Mutating a Small Binder Against Adenosylcobinamide Kinase

The surface that this binder covers on bacterial adenosylcobinamide kinase combines a methionine-rich helix, a proline-bearing loop and the start of another helix. It is largely nonpolar, with charged groups at its margins. The 71-residue binder meets it with a helix and three strands. Every complex described here is a computer model, and every binding outcome is a prediction drawn from such models.

Target sequence: MMNTHRIAQLPVKKLVIGGCRSGKSRYAEQWVAQNFSDKVFVATLEARNDAEMDQRIALHRQSRGIGWLTVEEPLDLAGVLDKNQTGSEVFLVDCLTMWLTNMMMQDFSDEKIQGEVARLCKTVATLDTSVVLVANEVGLGIVPESPLGRRFRDLAGWTNQQMALVCEQVVFVAAGLPLRLKG

Starting binder: NPSIDDLKAGYRAEEEDGVTYYDYLILDKNGKVIEFGVTTDPKEFAELKKKYPKRISDKQVQFLIIMRIIQ

In silico complex, binder last:
């Protein structure tokens, strides 16, 4: 048992980014489990009757152990963080990239998406509870050369840059190994 | 040897700077994406439409293309 809560430790704001199958979610979950007891997992991926996605959701829920509460929120991340502070030491948001996808599927304009990103960043920066956020690094991946692919790549990259500005820790995960980019 | 009759296709057209981009994907009978890509060649697009007459919704095409980028 650690007595760190008495030392008036500032809340941790951490961004974990990585490519497809990089191990970024596992790293983030393990890091959170090693440092906190009462944890909230904020899942941005909801069941959609897509067998591949539904299987990923089910496997993720099975692997989380004791001390996790799961909240599903595909759109209003800032609101979920505000509502669920009491009794929690940390939020793990997985992931910002699916959150972006959800907003695009609601036909949000780029301006509206950018406004929602700014609102989330402000909430993360000012929240008294620790927050760890997972996001994809899309720019190193294979992206179709079409307007849809370029829009998504550009919005995802911009979102990660904005969140990195308000997080004191930023980690890039490659091949299951973390590389500290900030903090 | 899956039958073409069991496959579904999704198509999405978008114009940028006078060029039409045709995003497409092909799904098996279980809904799994087995091919995706983009072409600007209208003849190639017309052949894809003939080869795979069963369709999924345009909204589902957008979602699945993004999911292939993320994965």
């Amino acid at each position: 048992m650690m007595n760190t809560h008495r030392i008036a430790q500032l809340p941790v704001k951490k961004l974990v980014i990585g490519g497809c199958r990089s191990g970024k979610s596992r790293y983030a979950e393990q890091w959170v489990a090693q440092n906190f007891s009462d944890k909230v997992f904020v899942a941005t991926l909801e069941a959609r009757n897509d067998a591949e996605m539904d299987q990923r959701i089910a496997l993720h829920r099975q692997s989380r152990g004791i001390g996790w509460l799961t909240v599903e929120e595909p759109l209003d991340l800032a609101g979920v963080l505000d509502k669920n502070q009491t009794g929690s030491e940390v939020f793990l948001v997985d992931c910002l990239t699916m959150w972006l996808t959800n907003m695009m599927m609601q036909d949000f304009s780029d301006e509206k998406i950018q406004g929602e990103v700014a609102r989330l960043c402000k909430t993360v920066a000012t929240l008294d509870t620790s927050v760890v956020l997972v996001a994809n690094e899309v720019g190193l991946g294979i992206v179709p050369e079409s307007p849809l692919g370029r829009r998504f790549r550009d919005l995802a990259g911009w979102t990660n840059q904005q969140m990195a500005l308000v997080c004191e820790q930023v980690v890039f995960v490659a091949a299951g190994l973390p590389l500290r980019l900030k903090g | 040897n899956p039958s073409i009759d069991d496959l579904k296709a999704g198509y999405r057209a978008e114009e940028e700077d006078g060029v039409t981009y045709y995003d497409y994907l092909i799904l098996d009978k279980n809904g799994k994406v087995i091919e995706f890509g983009v072409t600007t060649d209208p003849k190639e697009f017309a052949e894809l439409k003939k080869k795979y007459p069963k369709r999924i919704s345009d909204k589902q095409v957008q979602f699945l293309i993004i999911m292939r980028i993320i994965q």

The binder's helix lies against the target's Thr97, Met98, Thr101, Met104, Met105, Leu148 and Phe152, while its strands cover the target's Pro144 to Pro147. Mutations are always in the binder, and residues numbered above 71 are always the target's. Each candidate is made from the current lead, initially the starting binder, and compared with it.

Should valine in place of Gln62 and aspartate in place of Arg68 be adopted, the target is predicted to be held more weakly. Both lie in the helix, where position 68 makes no lasting contact. Valine keeps Leu148 but loses Met105, perhaps being too short, and the binder's Lys59 loses its salt bridge to Asp107. The lead stands.

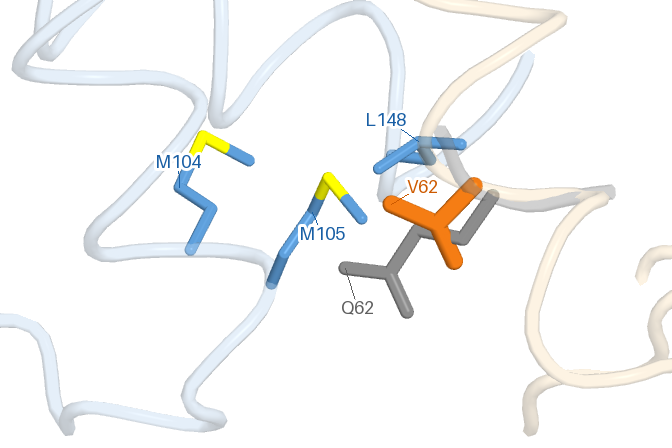
Valine in place of Gln62 beside target Met104, Met105 and Leu148, with the old side chain gray, the new one orange and target residues blue. The close-ups each come from a single predicted structure, whose polar contacts are dashed; only those that persist from model to model count as bonds in the text.

The variant with methionine in place of Glu16 and valine in place of Ile70 is predicted to bind about as strongly as the current lead. Methionine, on the first strand, still touches Pro147 but cannot pair with Arg150. Valine, branched like isoleucine, preserves the helix's contacts with Thr97, Phe152 and Asn136. Neither mutation is carried forward.

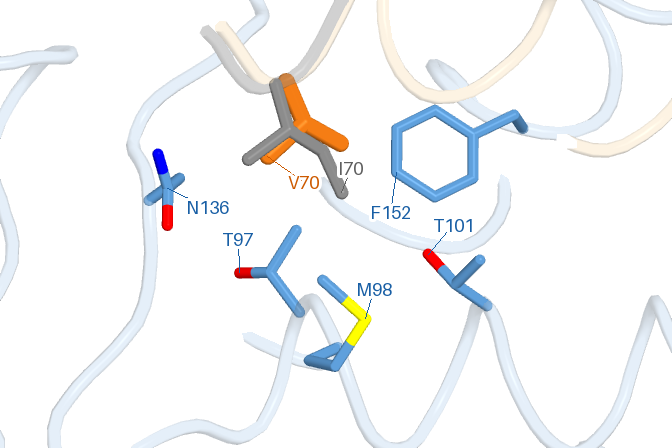
Valine in place of Ile70, with target Thr97, Asn136 and Phe152.

With leucine in place of Lys8, phenylalanine in place of Glu16 and leucine in place of Met67, the modelled association deteriorates. Position 8 stays clear of the target. The Arg150 salt bridge disappears again, and helix residue 67 trades Met98 for the target's Met53. Either change might account for the decline.

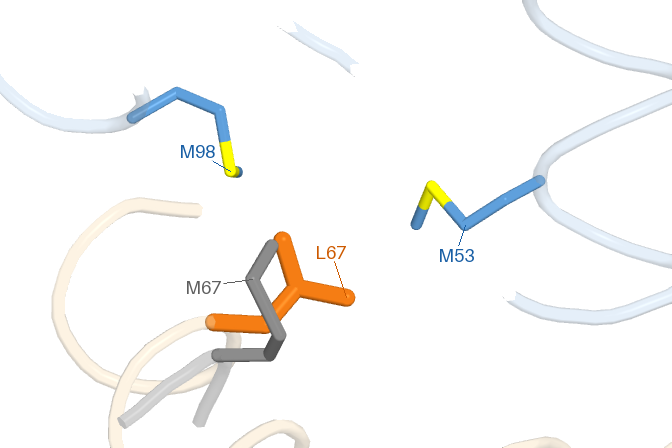
Leucine in place of Met67, with target Met53 and Met98.

Should valine in place of Arg12 and serine in place of Phe36 be adopted, the target is expected to be held more tightly. These strand residues give up their contacts with Leu148 and Pro144, respectively, while the binder's Ile69 gains Gly149 and loses Val143. The contacts do not explain the improvement. This candidate becomes the current lead.

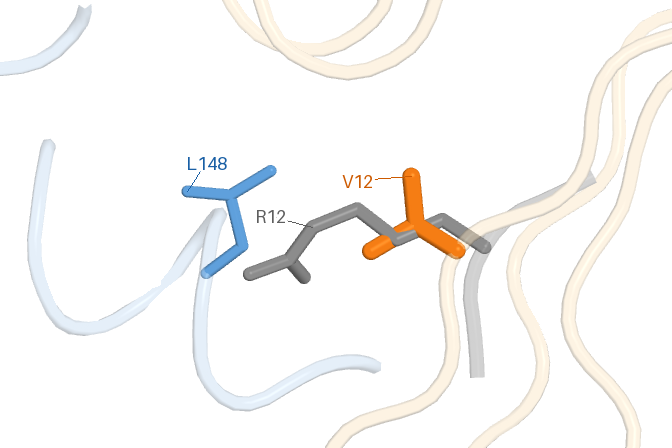
Valine in place of Arg12, with target Leu148.

The variant with leucine in place of both Gln62 and Ile70 is predicted to bind less strongly than the current lead. Leu62 exchanges Leu148 for Met104, Leu70 adds a contact with Asn136, and the binder's Phe63 loses Thr101. The differently shaped side chains may seat the helix less well.

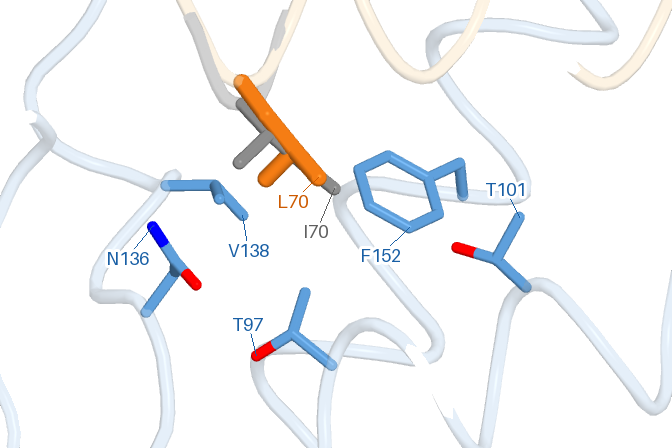
Leucine in place of Ile70, with target Thr97, Asn136 and Phe152.

With lysine in place of both Glu14 and Phe63, and phenylalanine in place of Ile69, the computed association deteriorates sharply. On the first strand, lysine loses glutamate's hydrogen bond to the Leu148 backbone. In the helix, Lys63 loses Thr101 and brings a charge against nonpolar Met105. Phe69 keeps isoleucine's partners, although its bulk could also contribute.

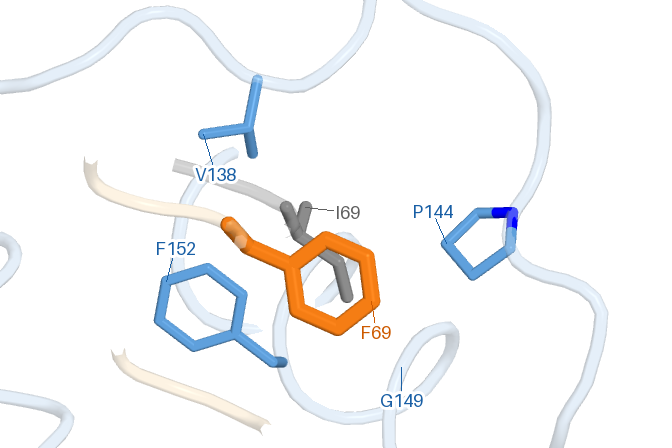
Phenylalanine in place of Ile69, with target Pro144, Gly149 and Phe152.

Should tryptophan in place of Glu14 and arginine in place of Tyr21 be adopted, the target is predicted to be held more weakly. Tryptophan spreads across Glu145 to Pro147 but forfeits the backbone hydrogen bond. Arginine, on the second strand, leaves Pro147 and only grazes Glu145, and the binder's Asp23 loses its hydrogen bond to Ser146. Broader coverage apparently cannot repay these losses.

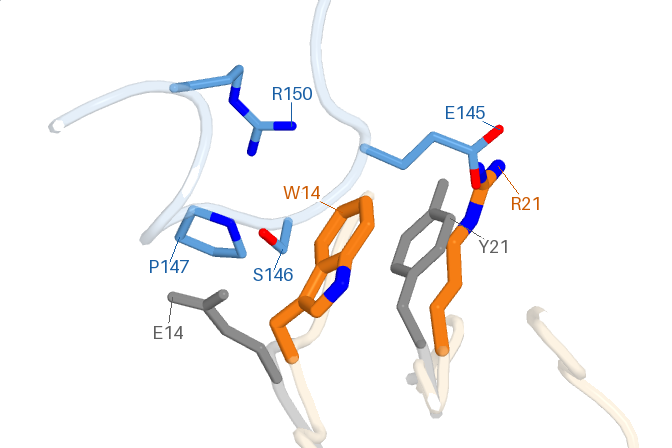
Tryptophan in place of Glu14 and arginine in place of Tyr21, with the old binder overlaid on the new pose beside target Glu145, Ser146, Pro147 and Arg150.

The variant with phenylalanine in place of Glu14 and glutamate in place of Ile65 is expected to bind less strongly than the current lead. The ring covers the same residues as tryptophan did, and the same hydrogen bonds vanish. In the helix, charged Glu65 scarcely reaches Leu148, against which isoleucine made a natural hydrophobic fit.

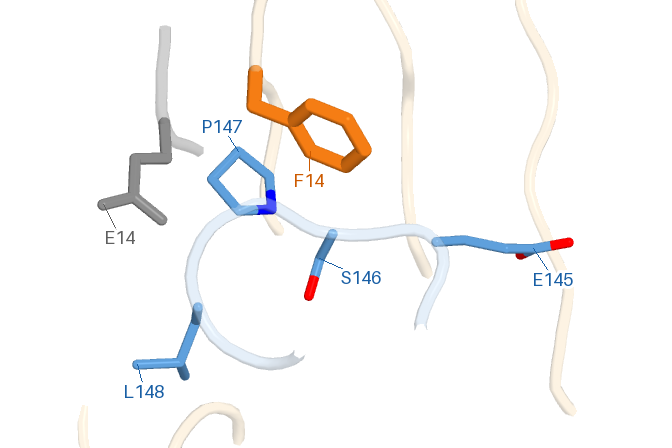
Phenylalanine in place of Glu14, with target Glu145, Ser146, Pro147 and Leu148.

With methionine in place of Glu16 and arginine in place of Lys59, the predicted association deteriorates. Arginine keeps the helix's salt bridge to Asp107 and adds Met105, while methionine gives up Arg150. That lost bridge is a plausible cause, but Met16 appeared earlier without a net penalty, so the explanation is uncertain.

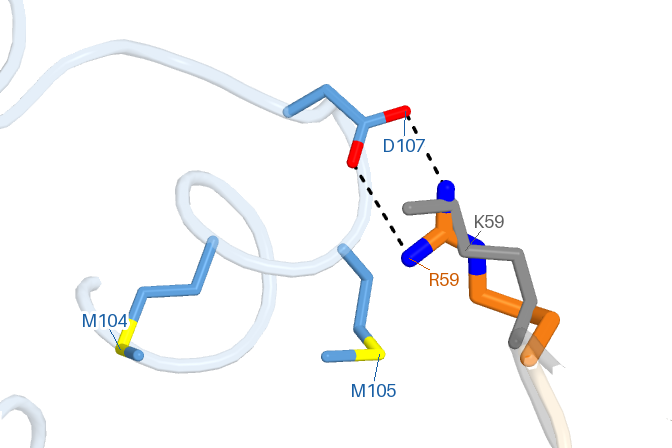
Arginine in place of Lys59, with target Met104, Met105 and Asp107.

Should lysine in place of Tyr21 and tryptophan in place of Gln62 be adopted, the target is predicted to be held far more weakly. The complex cannot be modelled reliably, so the new contacts are unknown. Removing the ring from Pro147 could be costly, as could forcing a large one between Met105 and Leu148.

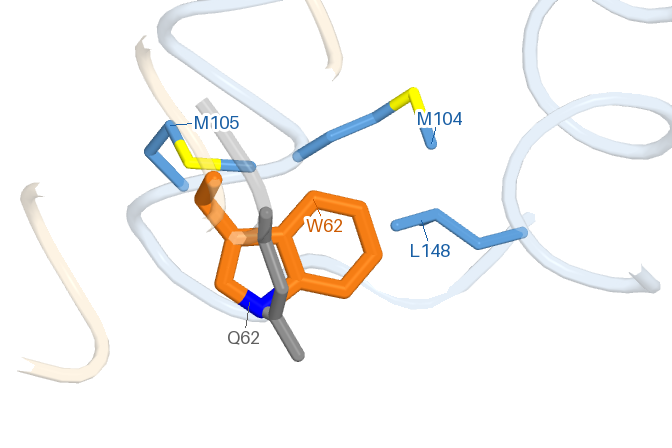
Tryptophan in place of Gln62, overlaid on the earlier design's pose beside target Met104, Met105 and Leu148.

The variant with alanine in place of Ile66 and glutamate in place of Met67 is predicted to bind far less strongly than the current lead. Again no trustworthy arrangement emerges. The original pair covers Met98, Thr101, Met104 and Phe152, so shrinking one residue and charging the other probably undermines the hydrophobic center of the interface.

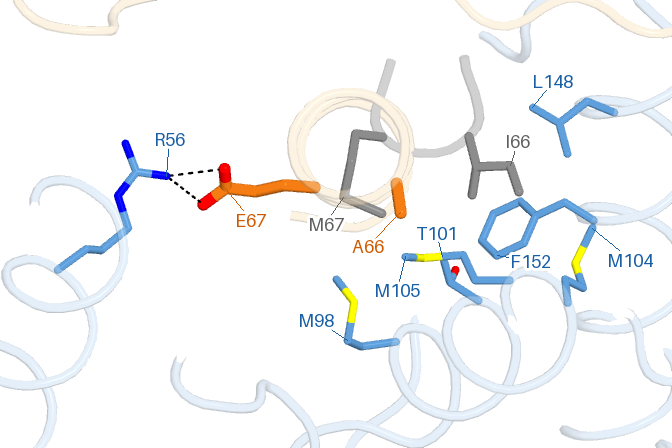
Alanine in place of Ile66 and glutamate in place of Met67, with target Met98, Thr101, Met104 and Phe152.

With arginine in place of Val12 and lysine in place of Gln62, the modelled association improves. The restored arginine regains Leu148. Lysine keeps Met105 and Leu148, donates a hydrogen bond to the Met104 backbone and takes over the Asp107 salt bridge from the binder's Lys59. Its nonpolar stem and charged tip seem suited to this margin, though the two mutations cannot be credited separately. Both enter the current lead.

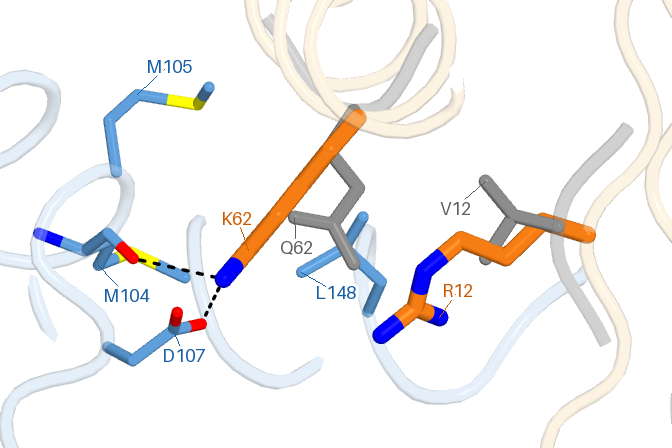
Lysine in place of Gln62 and arginine in place of Val12, with target Met104, Met105, Asp107 and Leu148.

Should tryptophan in place of Glu14 and proline in place of Ile70 be adopted, the target is expected to be held far more weakly. The binder's placement becomes uncertain. Tryptophan removes the carboxylate that bonds to Leu148, and proline, lacking a backbone amide hydrogen, may distort the helix end that meets Thr97 and Phe152.

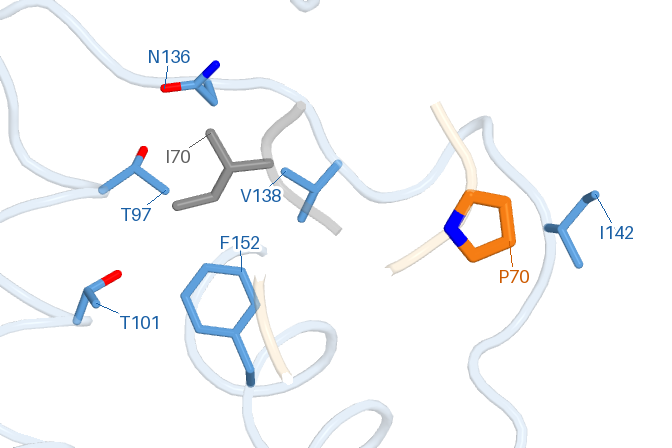
Proline in place of Ile70, overlaid on the earlier design's pose beside target Thr97, Asn136 and Phe152.

The variant with arginine in place of Gln60, tyrosine in place of Phe63 and lysine in place of Arg68 is predicted to bind more strongly than the current lead. Tyrosine keeps an aromatic ring against Thr101 and Met105, and the other two helix positions make no persistent contact before or after. The source of the gain is therefore unclear. All three mutations are carried forward.

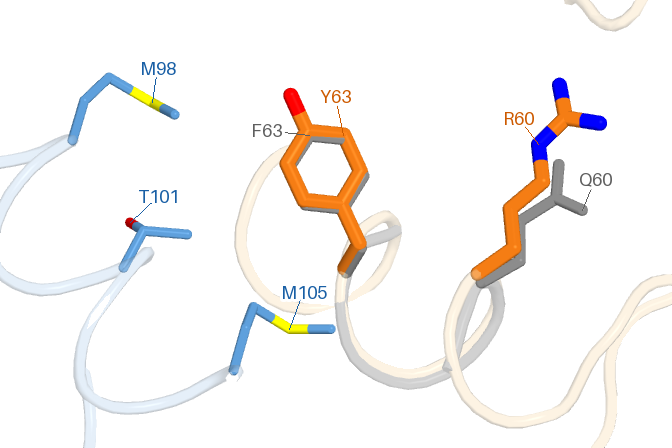
Tyrosine in place of Phe63 and arginine in place of Gln60, with target Met98, Thr101 and Met105.

With valine in place of Glu14, phenylalanine in place of Glu16 and aspartate in place of Val38, the computed association deteriorates greatly. The first strand loses both its hydrogen bond to Leu148 and its salt bridge to Arg150. On the third strand, aspartate loses valine's contact with Ser146 and sets a negative charge beside Glu145, which probably repels it.

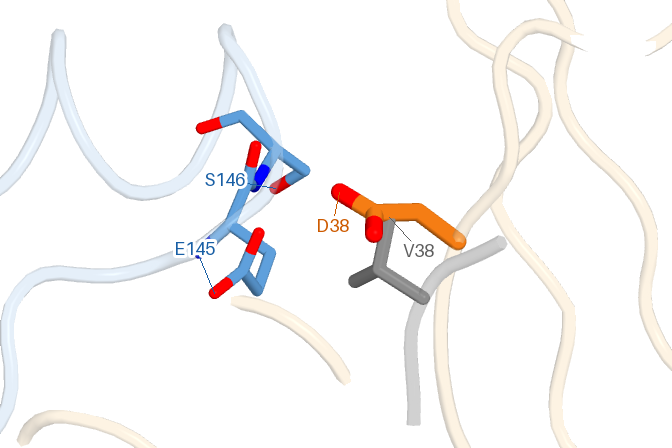
Aspartate in place of Val38, with target Glu145 and Ser146.

Should isoleucine in place of Glu16 and leucine in place of Ile66 be adopted, the target is predicted to be held much more weakly. Leucine keeps all of isoleucine's partners and adds Met105. However, the Arg150 bridge is gone, the binder's Glu14 loses its hydrogen bond, and its Tyr21 leaves Ser146. The strands may sit less securely, though either mutation could be responsible.

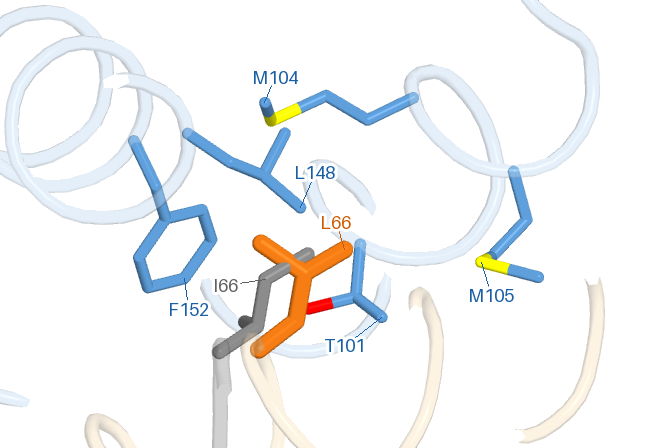
Leucine in place of Ile66, with target Thr101, Met104, Met105, Leu148 and Phe152.

The variant with phenylalanine in place of Glu14, asparagine in place of Val38 and tyrosine in place of Met67 is expected to bind far less strongly than the current lead. The model offers no dependable geometry. These mutations alter the residues facing Leu148, Glu145 and Met98 at once, so the loss cannot be assigned to any one.

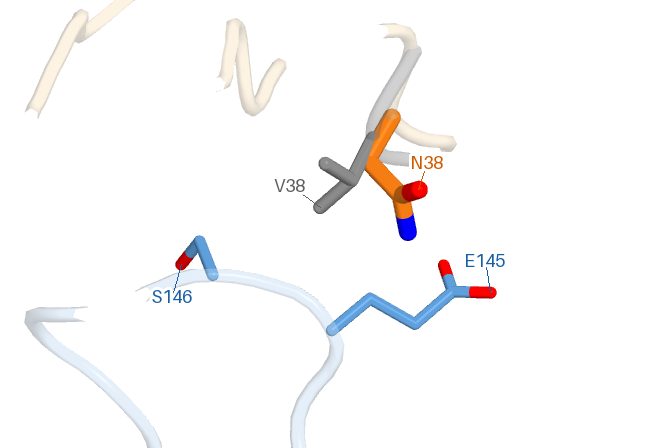
Asparagine in place of Val38, overlaid on the earlier design's pose beside target Glu145 and Ser146.

With phenylalanine in place of both Tyr21 and Lys62, the predicted association deteriorates steeply. Phe21 retains Ser146 and Pro147. Phe62 lies against Met104, Met105 and Leu148 but can form neither lysine's hydrogen bond nor its salt bridge, and the binder's Tyr63 and Ile66 lose Thr101 and Met104, respectively. Position 62 is thus the likelier cause.

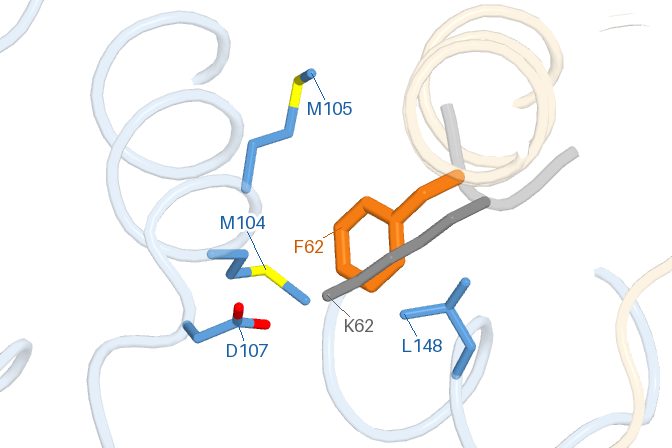
Phenylalanine in place of Lys62, with target Met104, Met105, Asp107 and Leu148.

The best design overall differs from the start by Ser36, Arg60, Lys62, Tyr63 and Lys68, with Arg12 restored. Its interface is modelled with confidence, and it is predicted to bind far more strongly than the starting binder.

Final binder: NPSIDDLKAGYRAEEEDGVTYYDYLILDKNGKVIESGVTTDPKEFAELKKKYPKRISDKRVKYLIIMKIIQ

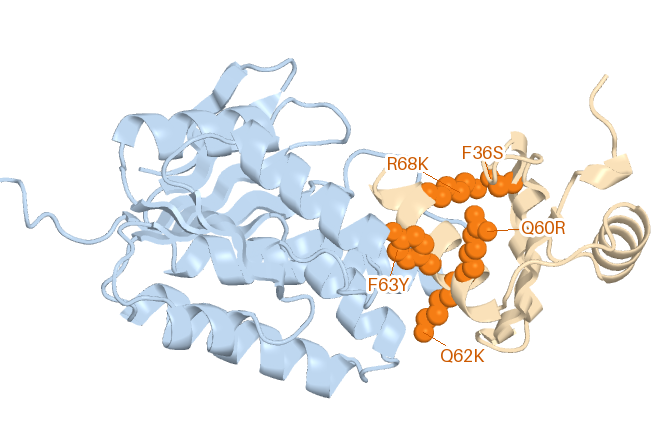
The whole final complex, with the target pale blue, the binder pale orange and side chains that differ from the start as orange spheres.

The predictions favor a binder whose helix presents a hydrophobic face to this target: an aromatic ring at 63 against Thr101 and Met105, isoleucines at 65, 66, 69 and 70 around Leu148 and Phe152, and methionine at 67 against Met98. Valine appears tolerable at 70. At the margin they favor lysine at 62, long enough to reach Asp107 and the Met104 backbone. On the strands they favor Glu14 and Asp23 as hydrogen-bond acceptors for the Leu148 backbone and Ser146, Tyr21 against Pro147, Val38 beside Glu145 and, less firmly, Glu16 opposite Arg150.

Because the mutations come in groups, each preference is an inference. The predictions argue against replacing Glu14, placing a nonpolar or aromatic residue at 62, shrinking position 66, introducing proline at 70, putting charges on the hydrophobic face, or setting an acid beside the target's Glu145.